# Fitting a helical minibinder to an AraC-family regulator

The chemical problem at this site is to cover a stretch of hydrophobic helix surface while accommodating the lysines and arginine that lie among its greasy side chains. The target is a bacterial transcriptional regulator of the AraC family, possibly a single domain of it, and the binder is a 67-residue, three-helix miniprotein. Every structure and binding outcome described here is computed, and none is measured.

Target sequence: MNVNQETLEKISTMSGTKLKNLFKEKYGQSITEYTQGKRMNVAETLLLNTKLPIKEIAQSVGYSSHSKFSIYYKRYKGKLPSEVRNLTCDHHNLNCDCSD

Starting binder: MMTEKEYRLKRLKQAIKELKKAAKNSKKSKEIKEVLDMLEDLIDVAQLLPDPEAEPLIELIYEIIKP

The predicted pose of the binder on its target:
């Protein structure tokens, strides 16, 4: 049996649209929403339950860039990772230094 | 010794990489790459999840890429 030709043929007929529909039917949301949501939930758990540097948390959930992770995390959770880590930071004080 | 989940996901990720290489010579390389990128994203997430939650994802990926 050569080089998974059968697999490539199967995948070529699946197309991204078919996979997205199959996934949404099974999981109730798009692949992107699912994967990003899971990454952010795991990151939140690590932020709240560990002392790991935010940079290491970003890497563990699949971001090579701390900055990109922070932007996407805020989009999903409404707060920066540093803000979640330091829950004692006052929202009225925009000068909260919680970057690590 | 590596966990069964970690081993299965590692093998799946390697299979995805090989399929991507093979697909570059395909007439439908764009469509195949799109699917493989989505599967790789699912593999990466499955590694982060508890085993019961990861298992359905592993099964889905297996069904798509097994002959």
């Amino acid at each position: 049996m050569n080089v998974n030709q059968e697999t490539l043929e199967k995948i070529s007929t699946m197309s991204g649209t078919k996979l997205k529909n199959l996934f949404k039917e099974k999981y109730g949301q798009s692949i992107t929403e699912y994967t990003q949501g899971k990454r952010m939930n795991v990151a939140e758990t690590l932020l709240l339950n560990t002392k790991l540097p935010i940079k290491e948390i970003a890497q563990s959930v699949g971001y090579s860039s701390h900055s990109k992770f922070s932007i996407y995390y805020k989009r999903y959770k409404g707060k920066l990772p540093s803000e979640v880590r330091n829950l004692t930071c006052d929202h009225h004080n925009l000068n909260c230094d919680c970057s690590d | 010794m590596m966990t069964e989940k970690e081993y299965r996901l590692k093998r799946l990720k390697q299979a995805i990489k090989e399929l991507k290489k093979a697909a570059k010579n395909s007439k439908k390389s764009k469509e195949i790459k799109e699917v493989l990128d989505m599967l790789e994203d699912l593999i990466d997430v499955a590694q982060l999840l508890p085993d019961p939650e990861a298992e359905p994802l592993i099964e889905l990926i297996y069904e798509i890429i097994k002959p």

At the outset, binder helix 1 touches the target's N-terminal end, helix 2 runs from target L8 across to V61, and helix 3 meets target F23, Y27 and Y34. A script chooses the substitutions. Each candidate is built on and compared with the incumbent, the best design so far.

## M to L at position 38, D to E at position 41, P to Q at position 67

Binder M38 lies against target G16, L19, K20 and I31. Binder D41 hydrogen-bonds to target T35 and forms a salt bridge with R39, while the terminal proline grazes target E6 and T7.

Predicted binding is essentially unchanged, and the starting design stays. The leucine keeps only target L19 and K20, the glutamate reproduces the aspartate's interactions, and the glutamine takes up a backbone hydrogen bond to target K10 as neighbouring tail bonds disappear. These look like roughly even exchanges.

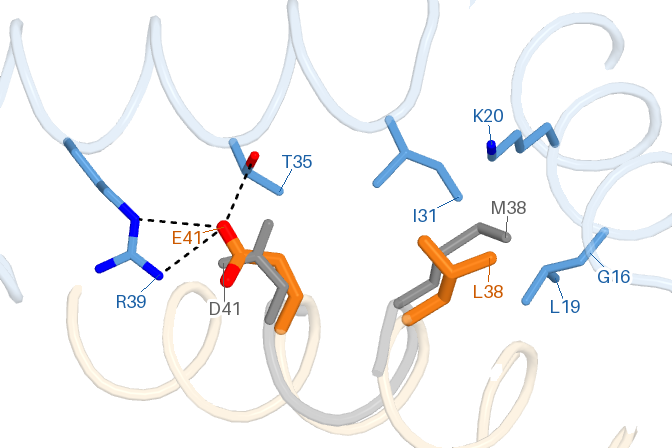
M to L at position 38 and D to E at position 41 near target L19, K20, T35 and R39, with old side chains gray, new ones orange and target residues blue. Here and below, any dashes link polar atoms that lie close in one sampled model; the discussion ignores those that don't recur across predictions.

## L to A at position 49, L to I at position 57

Binder L49, in a loop, rests on target K38, and binder L57 sits against target Y27 and Y34.

This candidate is a much poorer predicted binder and is dropped. The alanine makes no steady contact, and the isoleucine keeps only target Y34. Lost hydrophobic cover is the likely cost, though either substitution could be responsible.

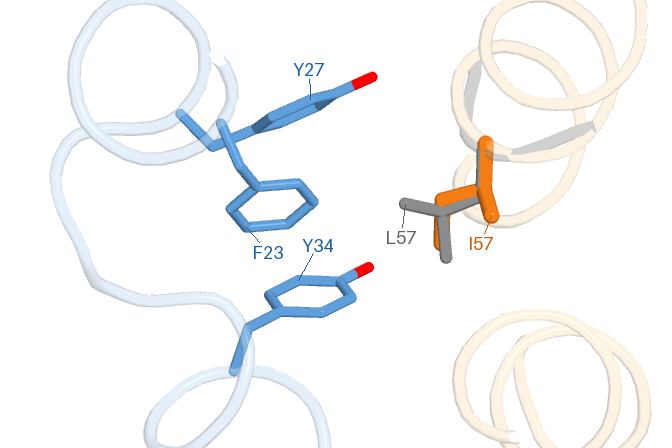
L to I at position 57, with target F23, Y27 and Y34.

## L to H at position 42, L to F at position 48

Both leucines belong to binder helix 2: L42 meets target F23 and I31, and L48 meets target V61.

The result is a far poorer predicted binder, so the incumbent holds. The complex cannot be modelled with confidence, leaving no new contacts to interpret. A polar histidine in a hydrophobic patch is a reasonable suspect, but the bulkier phenylalanine cannot be cleared.

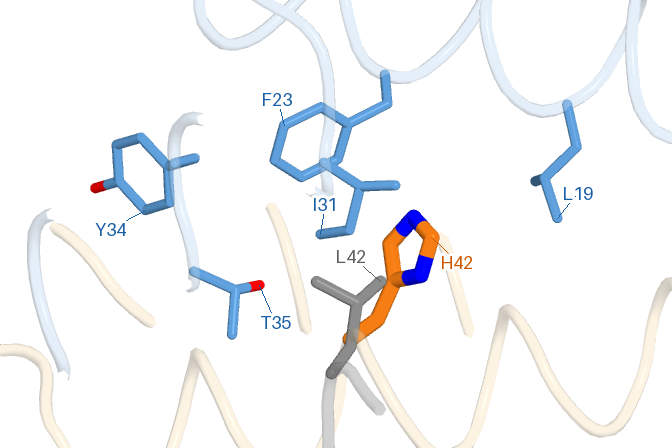
L to H at position 42, with target L19, F23, I31, Y34 and T35.

## A to F at position 22, L to F at position 57, K to R at position 66

Binder A22 just reaches target L8, binder L57 contacts target Y27 and Y34, and binder K66 makes a backbone hydrogen bond to target K10.

Together these give a much poorer predicted binder, and none is kept. Binder F22 gains target V3, N4 and L8, and the arginine retains the backbone bond. Binder F57 trades target Y27 for F23, which binder L60 stops touching. The ring may crowd its neighbour, although position 22 could also contribute.

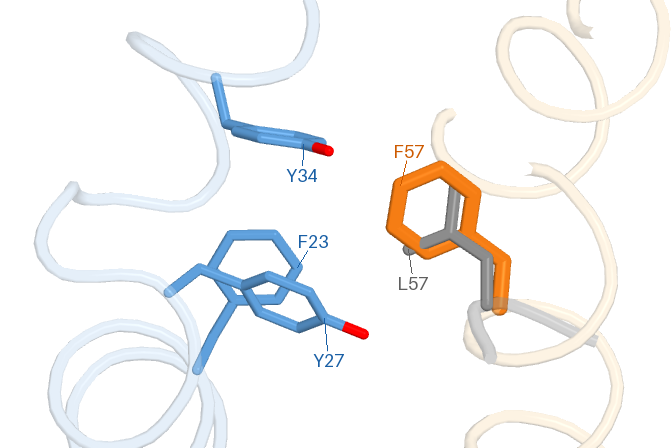
L to F at position 57, with target F23, Y27 and Y34.

## E to A at position 63, P to Q at position 67

Binder E63 has a backbone hydrogen bond with target K10, and binder P67 brushes target E6 and T7.

The candidate is neither a better nor a poorer predicted binder, and is set aside. The bond survives with alanine, as expected if it needs only the binder's main chain. The glutamine settles against target E6 without evident benefit.

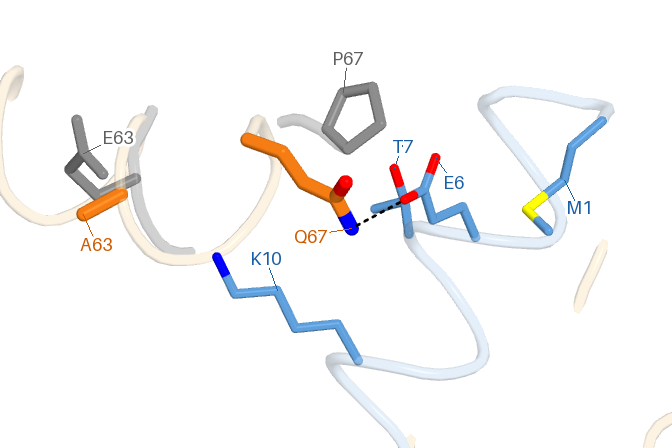
E to A at position 63 and P to Q at position 67, with target M1, E6, T7 and K10.

## I to V at position 32, D to E at position 41, P to V at position 56

Binder I32 covers target L8, I11 and S12, binder D41 engages target T35 and R39, and binder P56 lightly touches target K26 and Y27.

Predicted binding stays level, leaving the incumbent in place. Binder V32 lets go of target L8, binder V56 picks up target Y27, and the glutamate preserves the polar contacts. A small loss and a small gain may cancel.

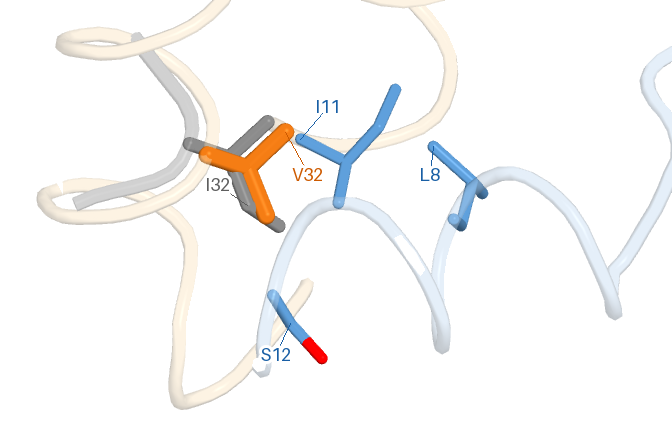
I to V at position 32, with target L8, I11 and S12.

## M to D at position 38, L to F at position 60

Binder M38 spans target G16, L19, K20 and I31, while binder L60 touches only target F23.

This is a better predicted binder, and it becomes the incumbent with both substitutions. The phenylalanine reaches target L19, L22 and F23, and the shorter aspartate retains target L19 and I31. Binder L39 and I64 also close on target L19, and binder V35 on target M14. Fuller burial of this hydrophobic patch probably helps, but neither substitution is tested alone.

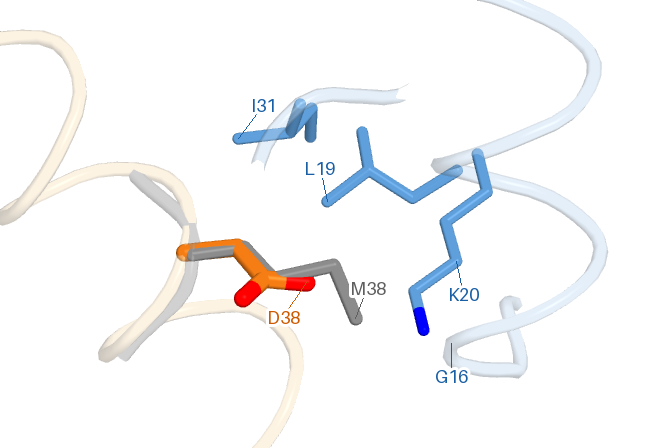
M to D at position 38, with target G16, L19, K20 and I31.

## R to E at position 11, D to V at position 41

Binder R11 has no steady partner on the target, and binder D41 bonds to target T35 and R39.

The pair leaves predicted binding about where it was and is not adopted. The glutamate hydrogen-bonds to the backbone of target M1. The valine still leans on target T35 but gives up the hydrogen bond and salt bridge, so either these matter little or the new bond compensates.

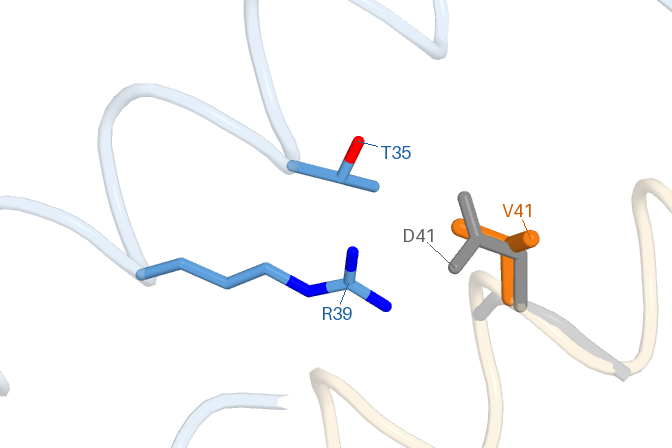
D to V at position 41, with target T35 and R39.

## K to A at position 27, I to V at position 32

Binder K27 sits in a loop without steady target contact, and binder I32 now touches target I11 and S12.

An equivalent predicted binder results, and the incumbent remains. The alanine is no more engaged than the lysine, and the valine keeps both contacts, suggesting that isoleucine's extra carbon is dispensable.

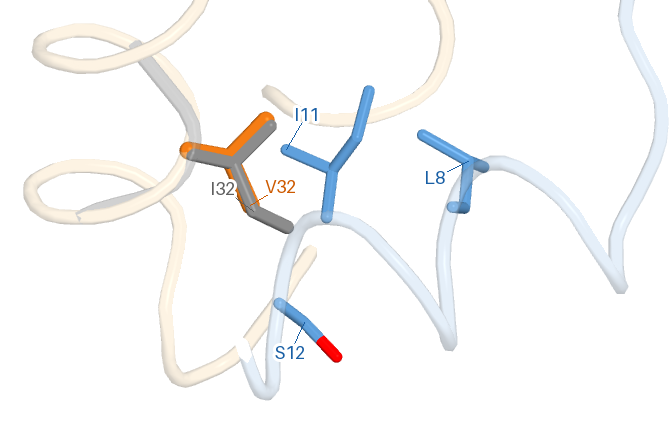
I to V at position 32, with target L8, I11 and S12.

## K to S at position 17, A to M at position 22

In binder helix 1, K17 makes no steady target contact and A22 only grazes target L8.

The candidate is a better predicted binder, and both substitutions carry forward. The methionine extends to target N4, and binder I32 regains target L8. A long, flexible side chain plausibly fills space beside the target's first helix. The serine stays out of the interface, though an indirect contribution is possible.

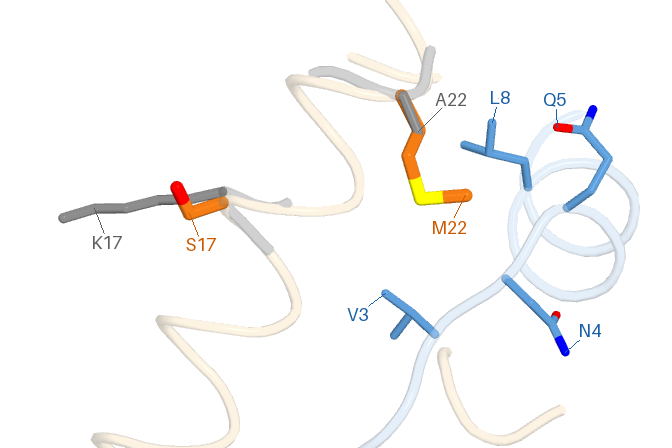
A to M at position 22 and K to S at position 17, with target V3, N4, Q5 and L8.

## A to G at position 23, F to W at position 60, I to L at position 65

Binder A23 brushes target L8, binder F60 covers target L19, L22 and F23, and binder I65 rests on target M1.

These changes make a better predicted binder, which takes over as incumbent. The tryptophan keeps the phenylalanine's partners and adds target K26 and Y27, the leucine adds target I11, and the glycine remains marginal. Binder L36 also meets target I11, and binder E34 recovers target G16 and a salt bridge with K20. The broader indole ring is an attractive explanation, though credit belongs to the set.

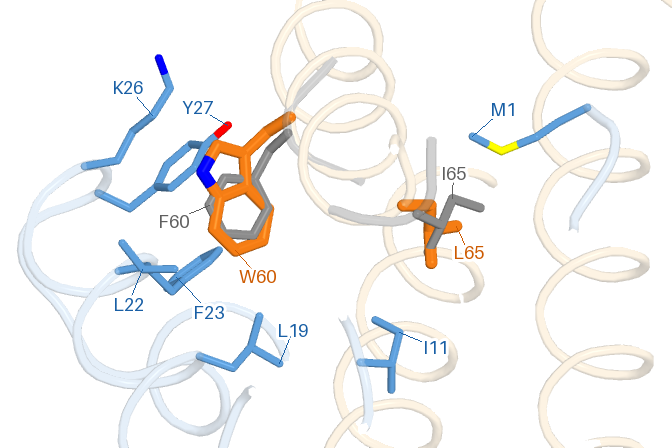
F to W at position 60 and I to L at position 65, with target M1, I11, L19, L22, F23, K26 and Y27.

## G to V at position 23, D to W at position 41

Binder G23 is barely in reach of target L8, and binder D41 holds target T35 and R39.

This yields a far poorer predicted binder, which is discarded. The valine contacts target L8, but the tryptophan only skims the target, and binder K28, I32 and E34 lose contacts. Since valine at position 41 was tolerated, the missing salt bridge is an unlikely full explanation. Added bulk at either position may push helix 2 out of place.

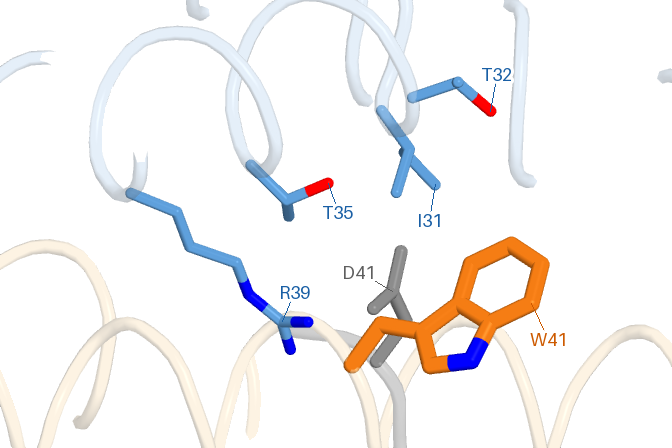
D to W at position 41, with target I31, T32, T35 and R39.

## L to Q at position 19, E to V at position 34

Binder L19 nestles against target V3, T7 and L8. Binder E34 lies over target G16 and pairs with K20.

The incumbent stays, because this is a much poorer predicted binder. The glutamine shifts to target L8 and I11, the valine loses the salt bridge, and binder M22 and K28 disengage. A polar amide on a hydrophobic surface and the lost charge pair are both plausible costs.

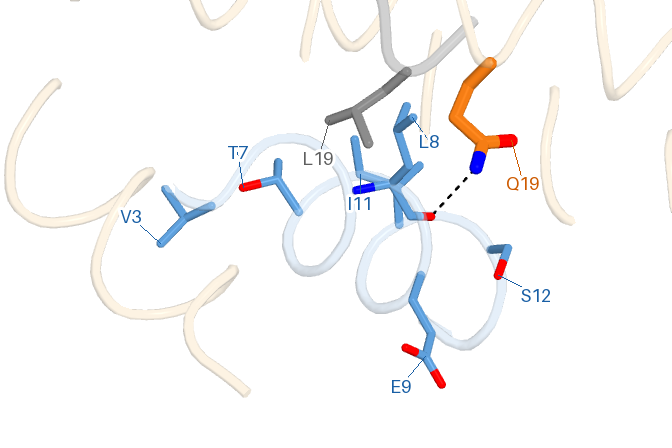
L to Q at position 19, with target V3, T7, L8 and I11.

## D to V at position 41, L to I at position 48

Binder D41 bonds to target T35 and R39, and binder L48 touches only target V61.

Predicted binding hardly moves, and neither substitution is retained. The isoleucine adds target R39 and V42, while the valine keeps only nonpolar contact with target T35 and binder L42 loses target Y34. Gains and losses may balance.

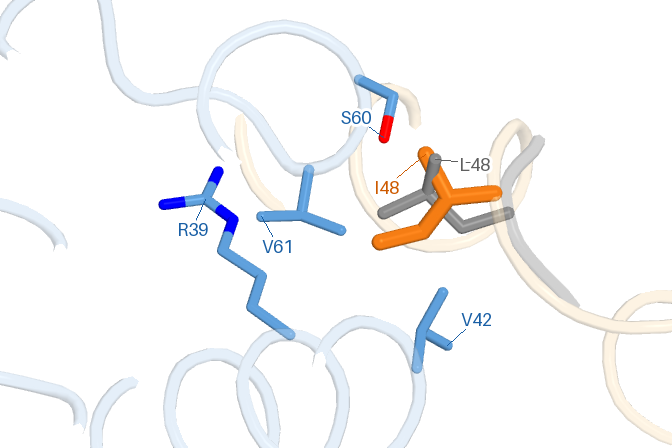
L to I at position 48, with target R39, V42, S60 and V61.

## E to Q at position 18, I to V at position 32, L to I at position 48

Binder E18 leans on target V3, binder I32 on target L8, I11 and S12, and binder L48 on target V61.

The candidate ties with the incumbent as a predicted binder and does not replace it. The glutamine and valine preserve their contacts, and the isoleucine again adds target R39 and V42. That wider reach appears to buy little.

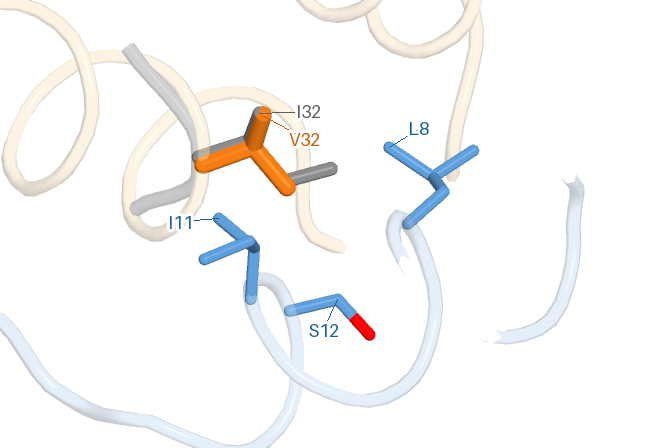
I to V at position 32, with target L8, I11 and S12.

## R to E at position 11, D to V at position 41, on the current incumbent

Binder R11 now grazes target M1 and N2, while binder D41 still engages target T35 and R39.

Again the pair makes no clear difference to predicted binding and is left behind. The glutamate bonds to the target M1 backbone, and the valine keeps only target T35. Binder E34 loses its salt bridge, while binder P56 and L57 gain backbone hydrogen bonds to target Y27. These polar contacts seem exchangeable.

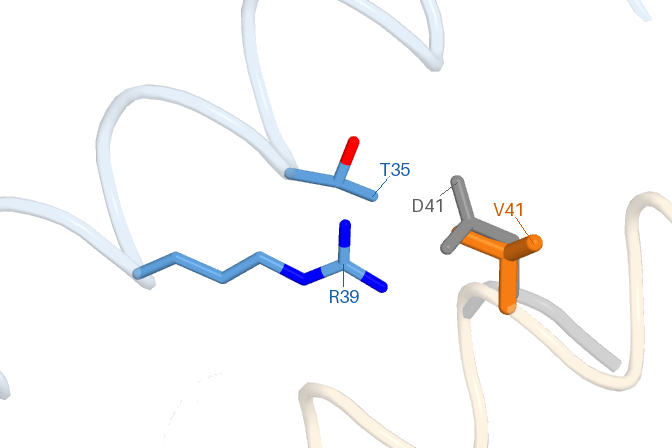
D to V at position 41, with target T35 and R39.

## L to V at position 12, L to P at position 42, P to D at position 67

Binder L12 skims target M1, binder L42 sits among target F23, I31, Y34 and T35, and binder P67 rests on target E6.

This is a poorer predicted binder, and it is rejected. The valine has no steady contact, and the new proline keeps only target I31. The aspartate hydrogen-bonds to target N4 but approaches the like-charged E6. Proline probably strips packing and strains helix 2, with charge repulsion a possible further cost.

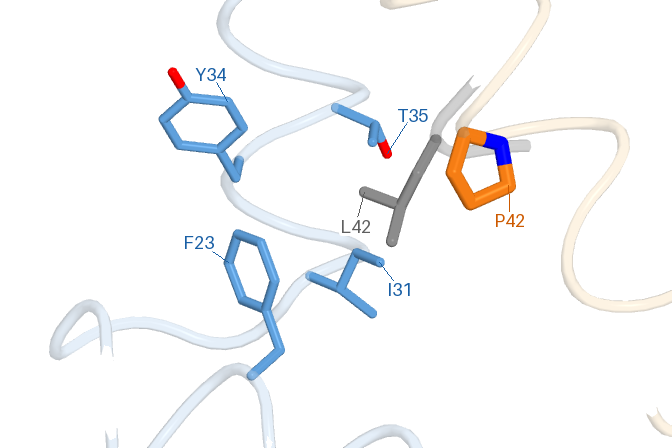
L to P at position 42, with target F23, I31, Y34 and T35.

## L to I at position 48, W to F at position 60, K to N at position 66

Binder L48 touches target V61, binder W60 spans target L19, L22, F23, K26 and Y27, and binder K66 bonds through the backbone to target K10.

A poorer predicted binder emerges, so the incumbent stands. The isoleucine adds target R39 and V42, and the asparagine keeps the backbone bond. The phenylalanine gives up target K26 and Y27, and binder E34 and L42 also lose contacts. With isoleucine tolerated earlier, the smaller ring is the likeliest cause, though it is not isolated.

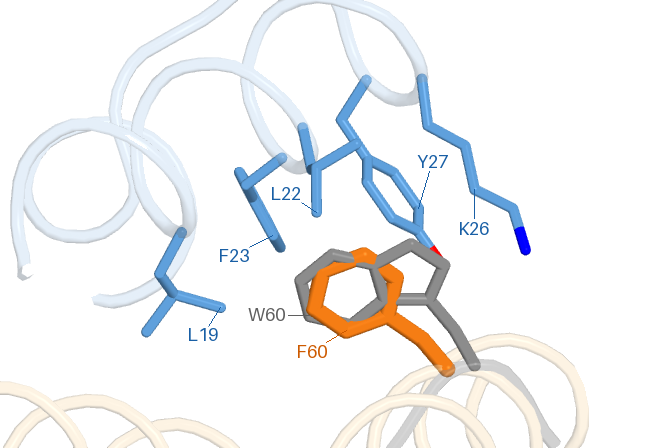
W to F at position 60, with target L19, L22, F23, K26 and Y27.

## L to W at position 19, M to S at position 22

Binder L19 lies on target V3, T7 and L8, next to binder M22 on target N4 and L8.

The candidate is a far poorer predicted binder and is not kept. The tryptophan moves to target L8, I11 and S12, the serine loses steady contact, and binder K28, I32 and E34 each lose a partner. Like glutamine before it, tryptophan abandons target V3 and T7, suggesting that leucine's shape matters, although losing the methionine may hurt too.

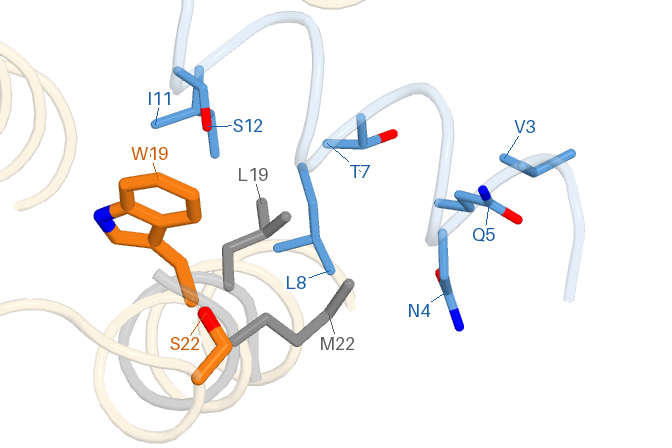
L to W at position 19 and M to S at position 22, with target V3, N4, T7, L8, I11 and S12.

## The final design

The best design carries S17, M22, G23, D38, W60 and L65. It is a far better predicted binder than the start, with a confidently modelled interface in which binder D38 also forms a salt bridge with target K20.

Final binder: MMTEKEYRLKRLKQAISELKKMGKNSKKSKEIKEVLDDLEDLIDVAQLLPDPEAEPLIEWIYEILKP

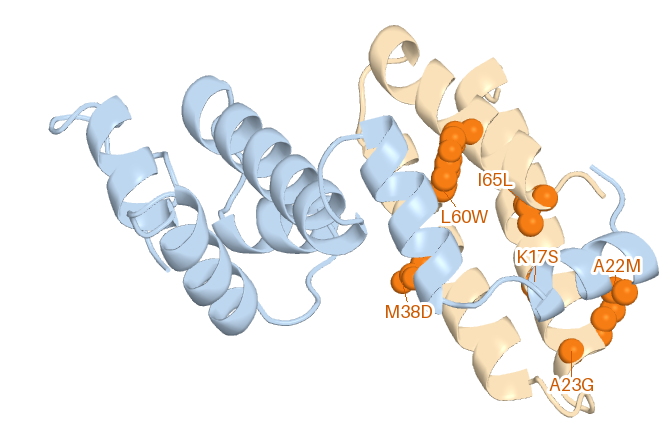
The whole final complex, with the target pale blue, the binder pale orange and side chains that differ from the start as orange spheres.

## What this target wants from a binder

The predictions favor well-fitted hydrophobic cover. At binder position 60 they favor a broad aromatic, preferably tryptophan, spanning target L19, L22, F23, K26 and Y27. They favor leucines at binder positions 42, 49 and 57, facing target F23, I31, Y34 and K38. Near the target's N-terminus, the preferred binder residues are L19, M22 and L65, with isoleucine or valine at position 32 and a small residue at 23. Acidic binder residues at 34 and 38 complement target K20.

There is more freedom elsewhere. Binder position 41 accepts aspartate, glutamate or valine, position 48 accepts leucine or isoleucine, and the tail's backbone bonds to target K10 survive side-chain changes.

The predictions argue against polar residues at binder positions 19 and 42, proline within helix 2, trimming positions 22, 49 or 60, and large rings at 19, 41 or 57. Because substitutions always came in groups, these position-by-position preferences remain inferences.